The target is a GGDEF domain-containing protein from Dictyoglomus.

Target sequence: MVLEKISKIIRENIRKSDIASRWGGEEFLILLPETNLQNATLVAEAFRRKIEEANFGIDEKITVSVGVANIENNESIDSLIQRADKNLYKAKEYGKNKVVF

Starting nanobody (VHH), numbered sequentially along the chain: QVQLQESGGGLVQPGGSLRLSCAASGSISRILMMGWYRQAPGKQREPVAISYDDGGTKYAEPVKGRFTISRDNAQNKVYLQMNSLKPEDTAVYYCWLLEGGRTSASWGQGTQVTVSS

Predicted starting complex, target first:
Amino acid sequence: MVLEKISKIIRENIRKSDIASRWGGEEFLILLPETNLQNATLVAEAFRRKIEEANFGIDEKITVSVGVANIENNESIDSLIQRADKNLYKAKEYGKNKVVF
Amino acid sequence: QVQLQESGGGLVQPGGSLRLSCAASGSISRILMMGWYRQAPGKQREPVAISYDDGGTKYAEPVKGRFTISRDNAQNKVYLQMNSLKPEDTAVYYCWLLEGGRTSASWGQGTQVTVSS
Repeated sequence: MVLEKISKIIRENIRKSDIASRWGGEEFLILLPETNLQNATLVAEAFRRKIEEANFGIDEKITVSVGVANIENNESIDSLIQRADKNLYKAKEYGKNKVVF
Repeated sequence: QVQLQESGGGLVQPGGSLRLSCAASGSISRILMMGWYRQAPGKQREPVAISYDDGGTKYAEPVKGRFTISRDNAQNKVYLQMNSLKPEDTAVYYCWLLEGGRTSASWGQGTQVTVSS
């Protein structure tokens, strides 16, 4: 299945200390401890590209949109996730298949 | 432990060209992506160009058609050919490299590019 292949790509490309989970129906959450915004954005772009170029065995091109945020001073995890989700919404609104940060 | 060294920056007149080079050394595993960011005075770092391990490239809109990224996988070098330079291209240009299986890129110290009369 497409979602299972995307999950495998994520798990094969993160460190043991990173946390990846399925956050909703077709949405994933990836937590990268001790990673600044620039590095997190590059990691997100690598995931986006790998999925874009992967062969899912169907006629349709499969892509992902990614929202990225880094934690700010004394920010809760919930607030951080909300900012990443806002950027994900922008990525979908701005044409999909892209990283917004 | 990967070390990146940029070179090729300098002062150039508007409309001119420069070629930046970045050499990677140390214990390098599979290179997933290499590329360039830049930081203009008073602004945040912004992406410039990416070279993917599948041979593809990606450019920021302000540089499309003027800049070309290329790399030499045998020597672990990446290049940025900058043509038709404009004053707004003035920035410190940073080379970066992301290895497979890592979530933190290696970054160079930067090379200054100044476009002025």

The structures here are computed, and every verdict on binding comes from assessing those models, with nothing measured.

The first mutant, I50L+D54S in the binder's CDR2, is predicted to be very harmful. In the starting design, I50 rests against the target's E45, while D54 forms a salt bridge with the target's R49 and lies near the like-charged E53. The mutant cannot be placed reliably on the target, so there are no new contacts to compare and neither swap can be singled out. The starting design remains the reference, the best design so far.

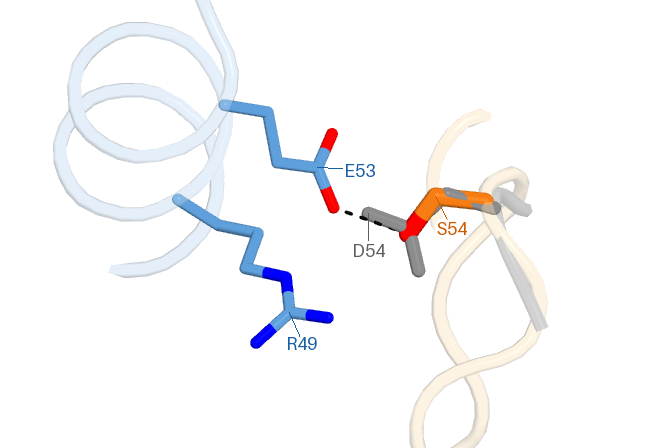
The D54S swap near target R49 and E53, with the old side chain in gray, the new one in orange and target residues in blue. Dashes in these pictures mark polar contacts in a single prediction; some don't hold up in repeat predictions, and the text doesn't count them.

L32E+D54S is predicted to be harmless but no improvement, and the reference stays. In CDR1, L32 only grazes the target's A46 and K50, whereas E32 forms a salt bridge with K50. S54 gives up the bridge to target R49 for a hydrogen bond to E53, and binder D53 loses its own bridge to K50, so gains and losses may cancel. Since D54S is tolerated here, suspicion for the previous result shifts toward I50L or the pairing.

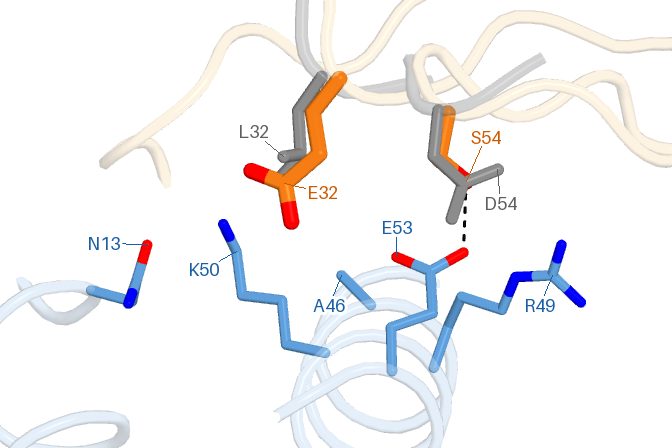
L32E and D54S beside target A46, R49, K50 and E53.

The CDR3 mutant G100E+G101Y+T103F is predicted to stabilize the complex and becomes the reference. T103 hydrogen-bonds to the target's R15 and touches its L32 and V43. F103 instead lies against target N13, V43, A46, F47 and K50, a largely nonpolar patch that suits a phenyl ring. E100 adds a salt bridge to K50 where glycine made no lasting contact, and Y101 has no consistent partner. The gain comes despite the loss of binder D53's bridge to K50 and S104's hydrogen bond to target N39, and it belongs to the swaps as a group.

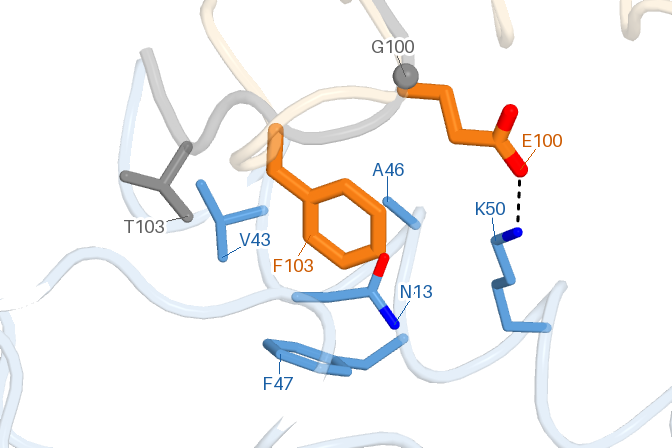
T103F and G100E with target N13, V43, A46, F47 and K50, the old binder laid onto the new pose.

On its own, L32F is predicted to be helpful, and it is carried into the reference. Leucine at this CDR1 position touches only the target's K50, while phenylalanine also reaches A46 and R49. The broader ring probably covers more of the helix, including the nonpolar stems of the arginine and lysine.

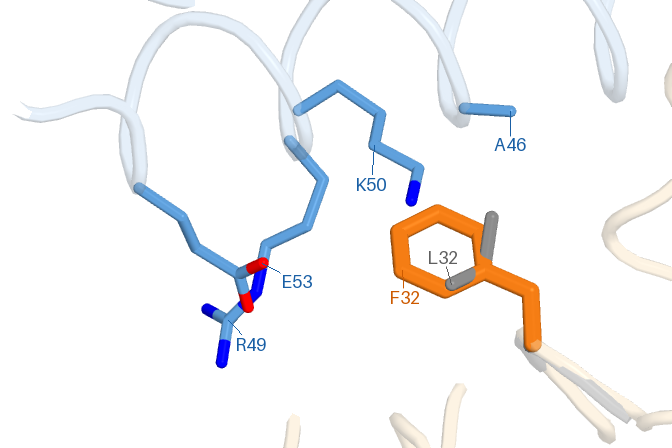
L32F next to target A46, R49, K50 and E53.

With K58Y+F103P, the complex is predicted to be strongly destabilized, and the swaps are dropped. The model gives no dependable arrangement of the two chains. Removing CDR2's K58 from beside the target's R48 could ease a repulsion, but proline at 103 removes the ring from the V43, A46 and F47 patch and constrains the CDR3 backbone. Either swap could contribute.

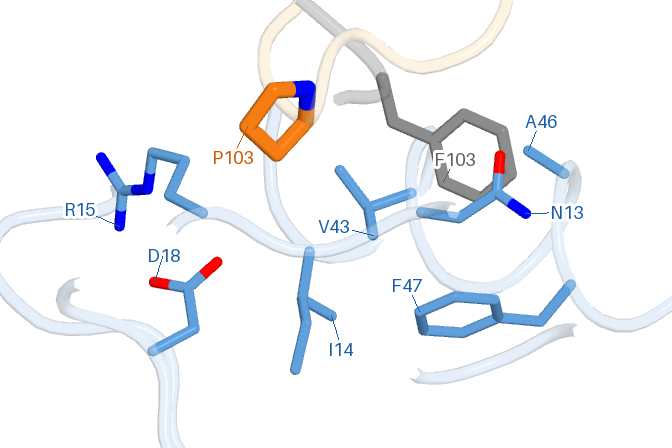
F103P among target N13, R15, V43, A46 and F47.

F103L alone is predicted to be very harmful, so phenylalanine stays. Leucine still touches the target's N13, V43, A46 and F47 but no longer reaches K50. Nearby, binder L98 comes away from target A46, E100 fits less closely against K50, and R102 leaves R15. A smaller, branched side chain seems to support the surrounding loop less well than a flat ring.

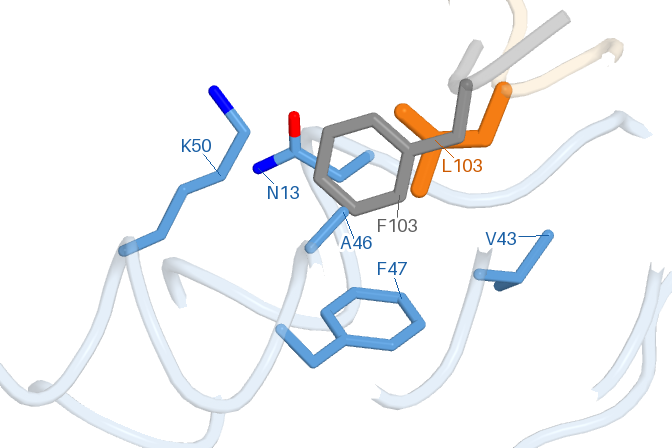
F103L with target N13, V43, A46, F47 and K50.

F103M is also predicted to destabilize the complex, though less severely, and is not kept. Methionine holds on to the target's N13, V43, A46 and K50 but loses F47, and binder E100 and R102 again lose close contact with their partners. Its length and flexibility may let it mimic phenylalanine better than leucine does, yet being hydrophobic does not appear to be enough here.

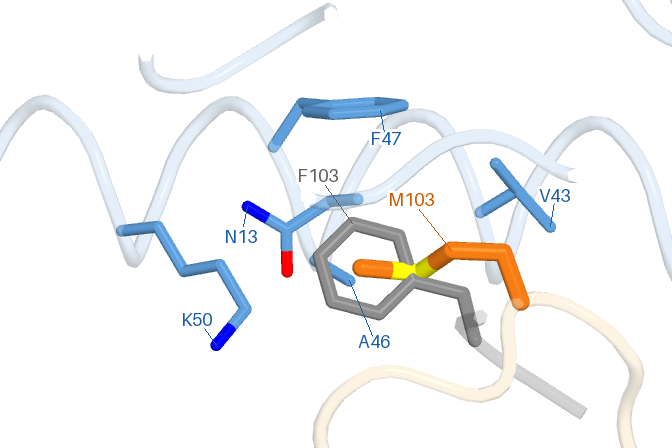
F103M with target N13, V43, A46, F47 and K50.

M33Y+Y52H+F103Y is predicted to do serious harm and leaves the reference unchanged. Binder M33 in CDR1 sits against the target's E45 and A46, where a rigid tyrosine may be hard to fit. Y52 in CDR2 hydrogen-bonds to target E45 and R48 and leans on R49, a reach that the shorter histidine may lack. Position 103 keeps its ring and gains a hydroxyl. With no trustworthy model of the complex, these effects cannot be separated.

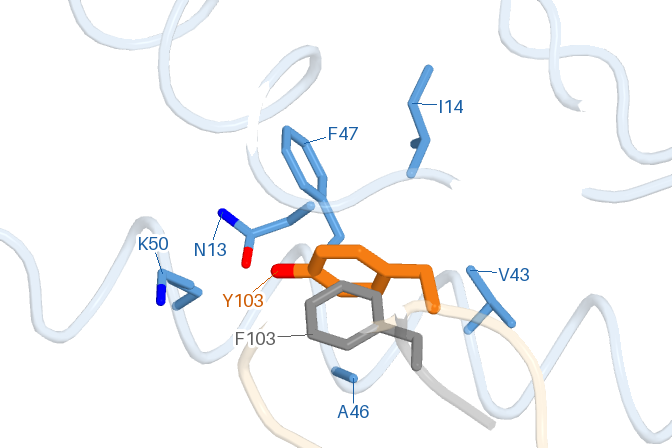
F103Y near target N13, V43, A46, F47 and K50.

For Y52R+D54Y+L98W, the prediction is a large destabilization, and the mutant is set aside. Its placement is too uncertain to read contacts from. The CDR2 swaps bring a positive charge toward the target's R48 and R49 while removing the aspartate that pairs with R49. In CDR3, tryptophan may be too bulky for the spot that L98 occupies against target L42 and A46.

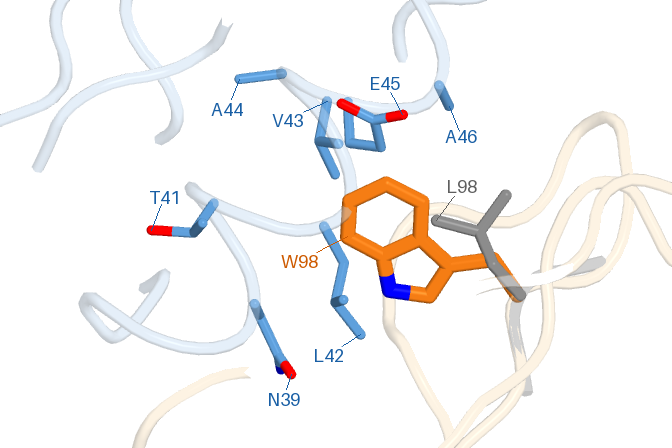
L98W near target L42, V43 and A46, the mutant laid onto the earlier design's pose.

Y52V+K58E+R102K is predicted to be highly harmful and is not adopted. Valine cannot make Y52's hydrogen bonds to the target's E45 and R48. Glutamate at 58 might complement R48, but it could also repel E45. R102K keeps the charge of a CDR3 residue that lies along target R15. No convincing complex emerges to show which change matters.

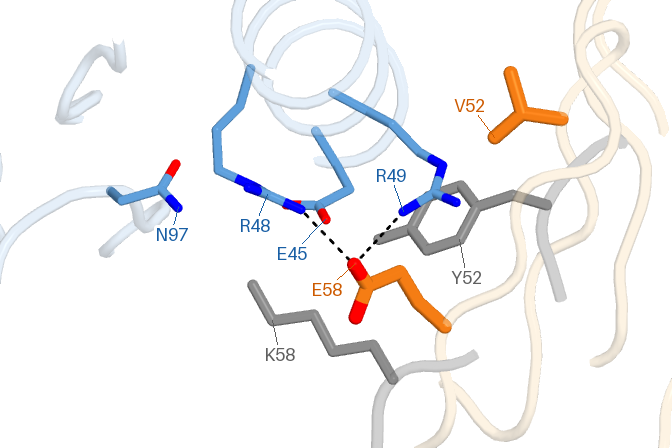
Y52V and K58E near target E45, R48 and R49.

The CDR3 pair W96V+R102L is predicted to destabilize the complex, so the reference holds. V96 still touches the target's L42 and L102 still touches R15. Binder M33 and Y37 even gain contact with L42, and the binder's R45 with target Q38. The contacts do not explain the decline, although valine presumably covers less of L42 than tryptophan does.

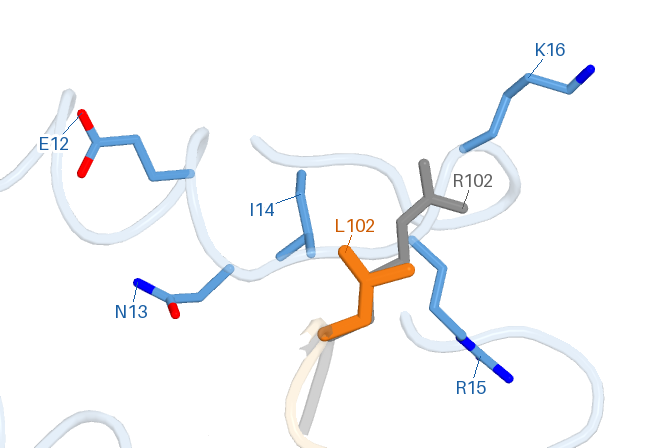
R102L beside target N13, I14 and R15.

F103N is predicted to be very harmful and is discarded. Asparagine leaves the patch that phenylalanine covers, turning to touch the target's R15 and hydrogen-bond to D18. Binder L98 also loses target L42 and A46. New contacts, including binder Y101 with target E12 and S104 with N39, apparently cannot repay the lost nonpolar burial.

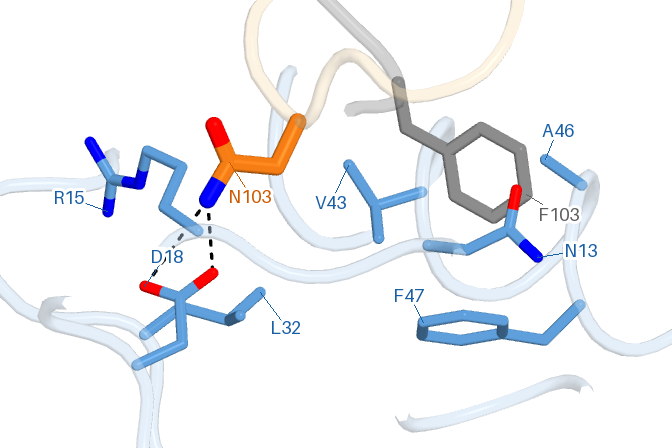
F103N among target N13, R15, D18, V43, A46 and F47.

Y52L+K58V is predicted to destabilize the complex greatly, and the reference is retained. Both CDR2 swaps put purely nonpolar side chains opposite the target's charged E45, R48 and R49, and leucine cannot replace the tyrosine's hydrogen bonds. That mismatch is a plausible cause, but the mutant has no reliable modelled position to confirm it.

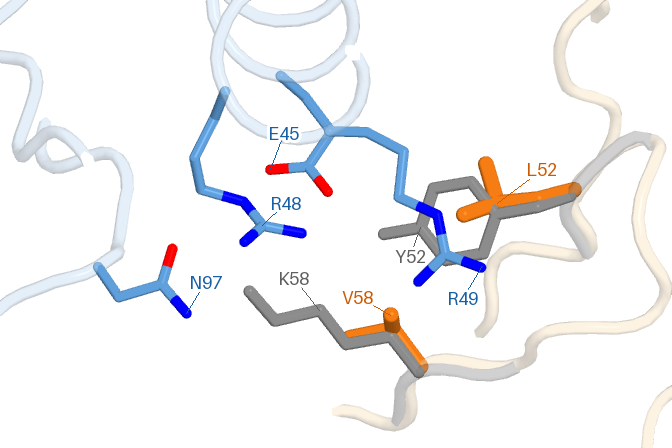
Y52L and K58V near target E45, R48 and R49, the mutant laid onto the earlier design's pose.

A large harmful effect is predicted for Y52R+G56R+F103L, which is also dropped. Binder G56 only brushes the target's R49, and arginines at 52 and 56 would crowd positive charge onto that area. The complex is not modelled with any certainty. Because F103L is already very harmful in prediction by itself, the result says little about the arginines.

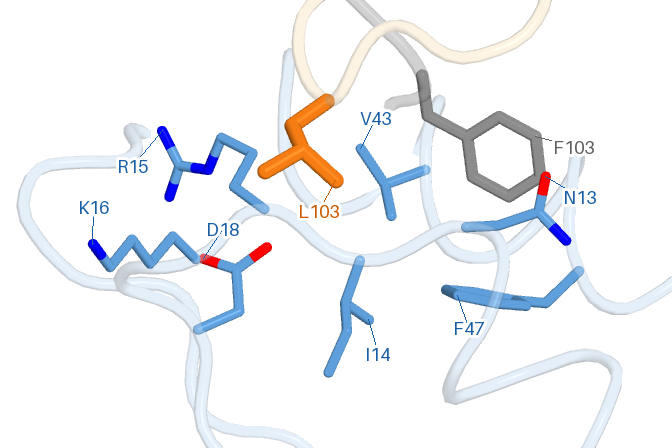
F103L near target N13, R15, V43 and F47, the mutant laid onto the earlier design's pose.

R102P+A105P in CDR3 is predicted to be helpful and becomes the reference. R102 touches only the target's R15, whereas P102 fits along N13, I14 and R15. A105 makes glancing contact with target N39 and L42, while P105 settles against N39 and V43. Binder F32 also reaches target E53, Y37 reaches L42 and Y101 reaches E12, though E100 lies less snugly on K50. The prolines may stiffen the loop in a shape that fits, but their separate contributions are unknown.

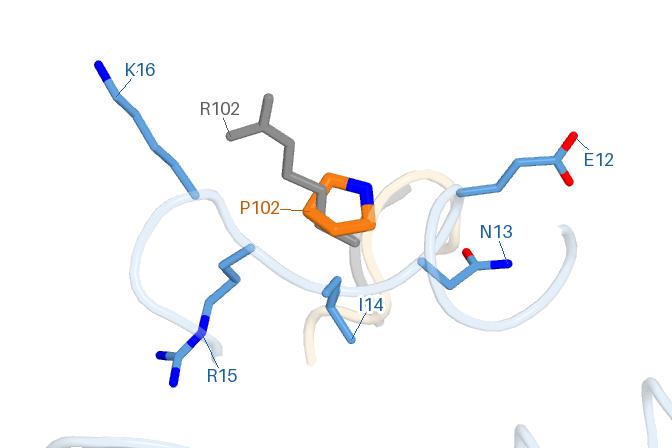
R102P beside target E12, N13, I14 and R15.

Y101R+F103Y is predicted to be harmless, with no clear gain, so the reference stands. R101 exchanges the tyrosine's side-chain packing against target E12 and N13 for a salt bridge with E12, keeping the backbone hydrogen bond to N13. Y103 preserves phenylalanine's contacts with N13, V43, A46 and F47, including the backbone pairing with N13, and adds a hydrogen bond to the backbone of A46. This fits a preference for an aromatic ring at 103, and the new polar bonds may merely offset the cost of shedding water.

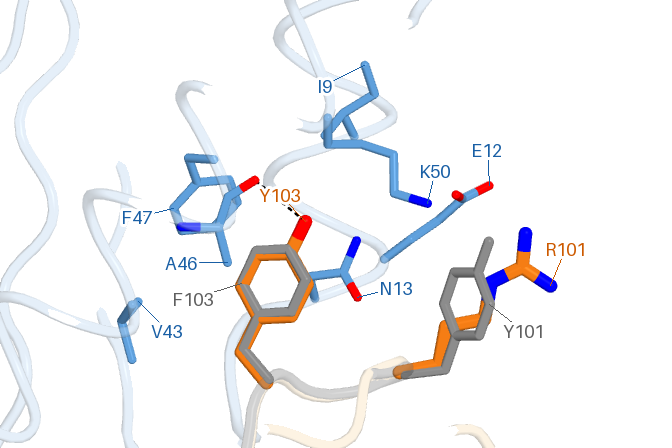
F103Y and Y101R with target E12, N13, V43, A46 and F47.

D53W+L98R is predicted to strongly destabilize the complex and is not kept. Tryptophan removes the like-charge pairing of binder D53 with target E53, but adds considerable bulk to CDR2. Arginine brings a charge to where L98 meets the target's nonpolar L42, V43 and A46. The latter looks costly, though without a credible structure neither swap can be blamed alone.

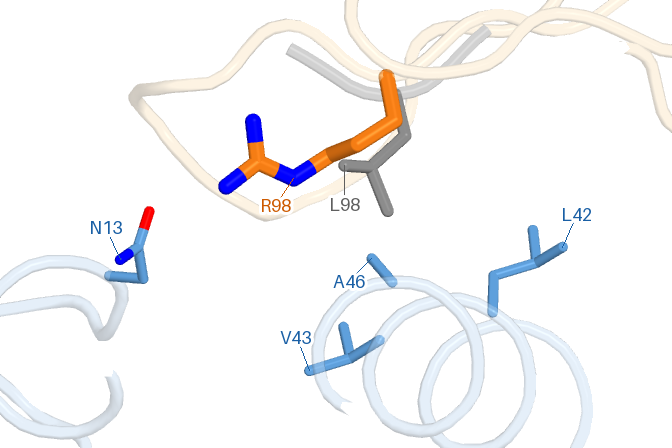
L98R near target L42, V43 and A46.

The best design overall is the starting nanobody with L32F+G100E+G101Y+R102P+T103F+A105P. It is predicted to bind far better than the start, and its interface is modelled with confidence.

Final sequence: QVQLQESGGGLVQPGGSLRLSCAASGSISRIFMMGWYRQAPGKQREPVAISYDDGGTKYAEPVKGRFTISRDNAQNKVYLQMNSLKPEDTAVYYCWLLEEYPFSPSWGQGTQVTVSS

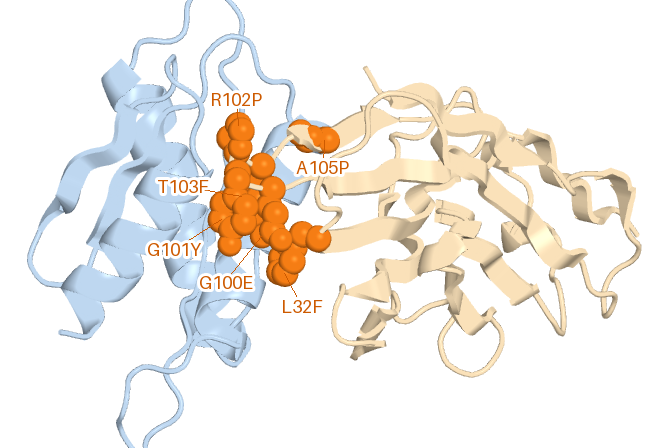
The whole final complex, with the target in pale blue, the binder in pale orange and the side chains that differ from the start as orange spheres.

The predictions favor a binder that covers the target's nonpolar helical face at L42, V43, A46 and F47. The clearest preference is for an aromatic ring at binder position 103: phenylalanine, or tyrosine, which is tolerated alongside Y101R. Methionine, leucine and asparagine each lower predicted binding. Phenylalanine is also favored over leucine at 32, against target A46, R49 and K50. The best model keeps hydrophobic side chains at 96 and 98, with framework Y37 and W107 helping to cover target L42. Prolines at 102 and 105 are favored as a pair, in a CDR3 that hydrogen-bonds through its backbone to target N13.

At the charged edge of this face, the best model has binder Y52 hydrogen-bonding to target E45 and R48, with salt bridges from K58 to E45, D54 to R49 and E100 to K50. Every mutant that replaces Y52, K58 or L98 is predicted to be much worse, but each carries other swaps, so keeping these residues is a precaution. Positions 54 and 101 appear more forgiving. The predictions argue against giving up the ring at 103, and they suggest caution about adding bulk or charge at 98 or expecting an extra salt bridge to improve binding by itself.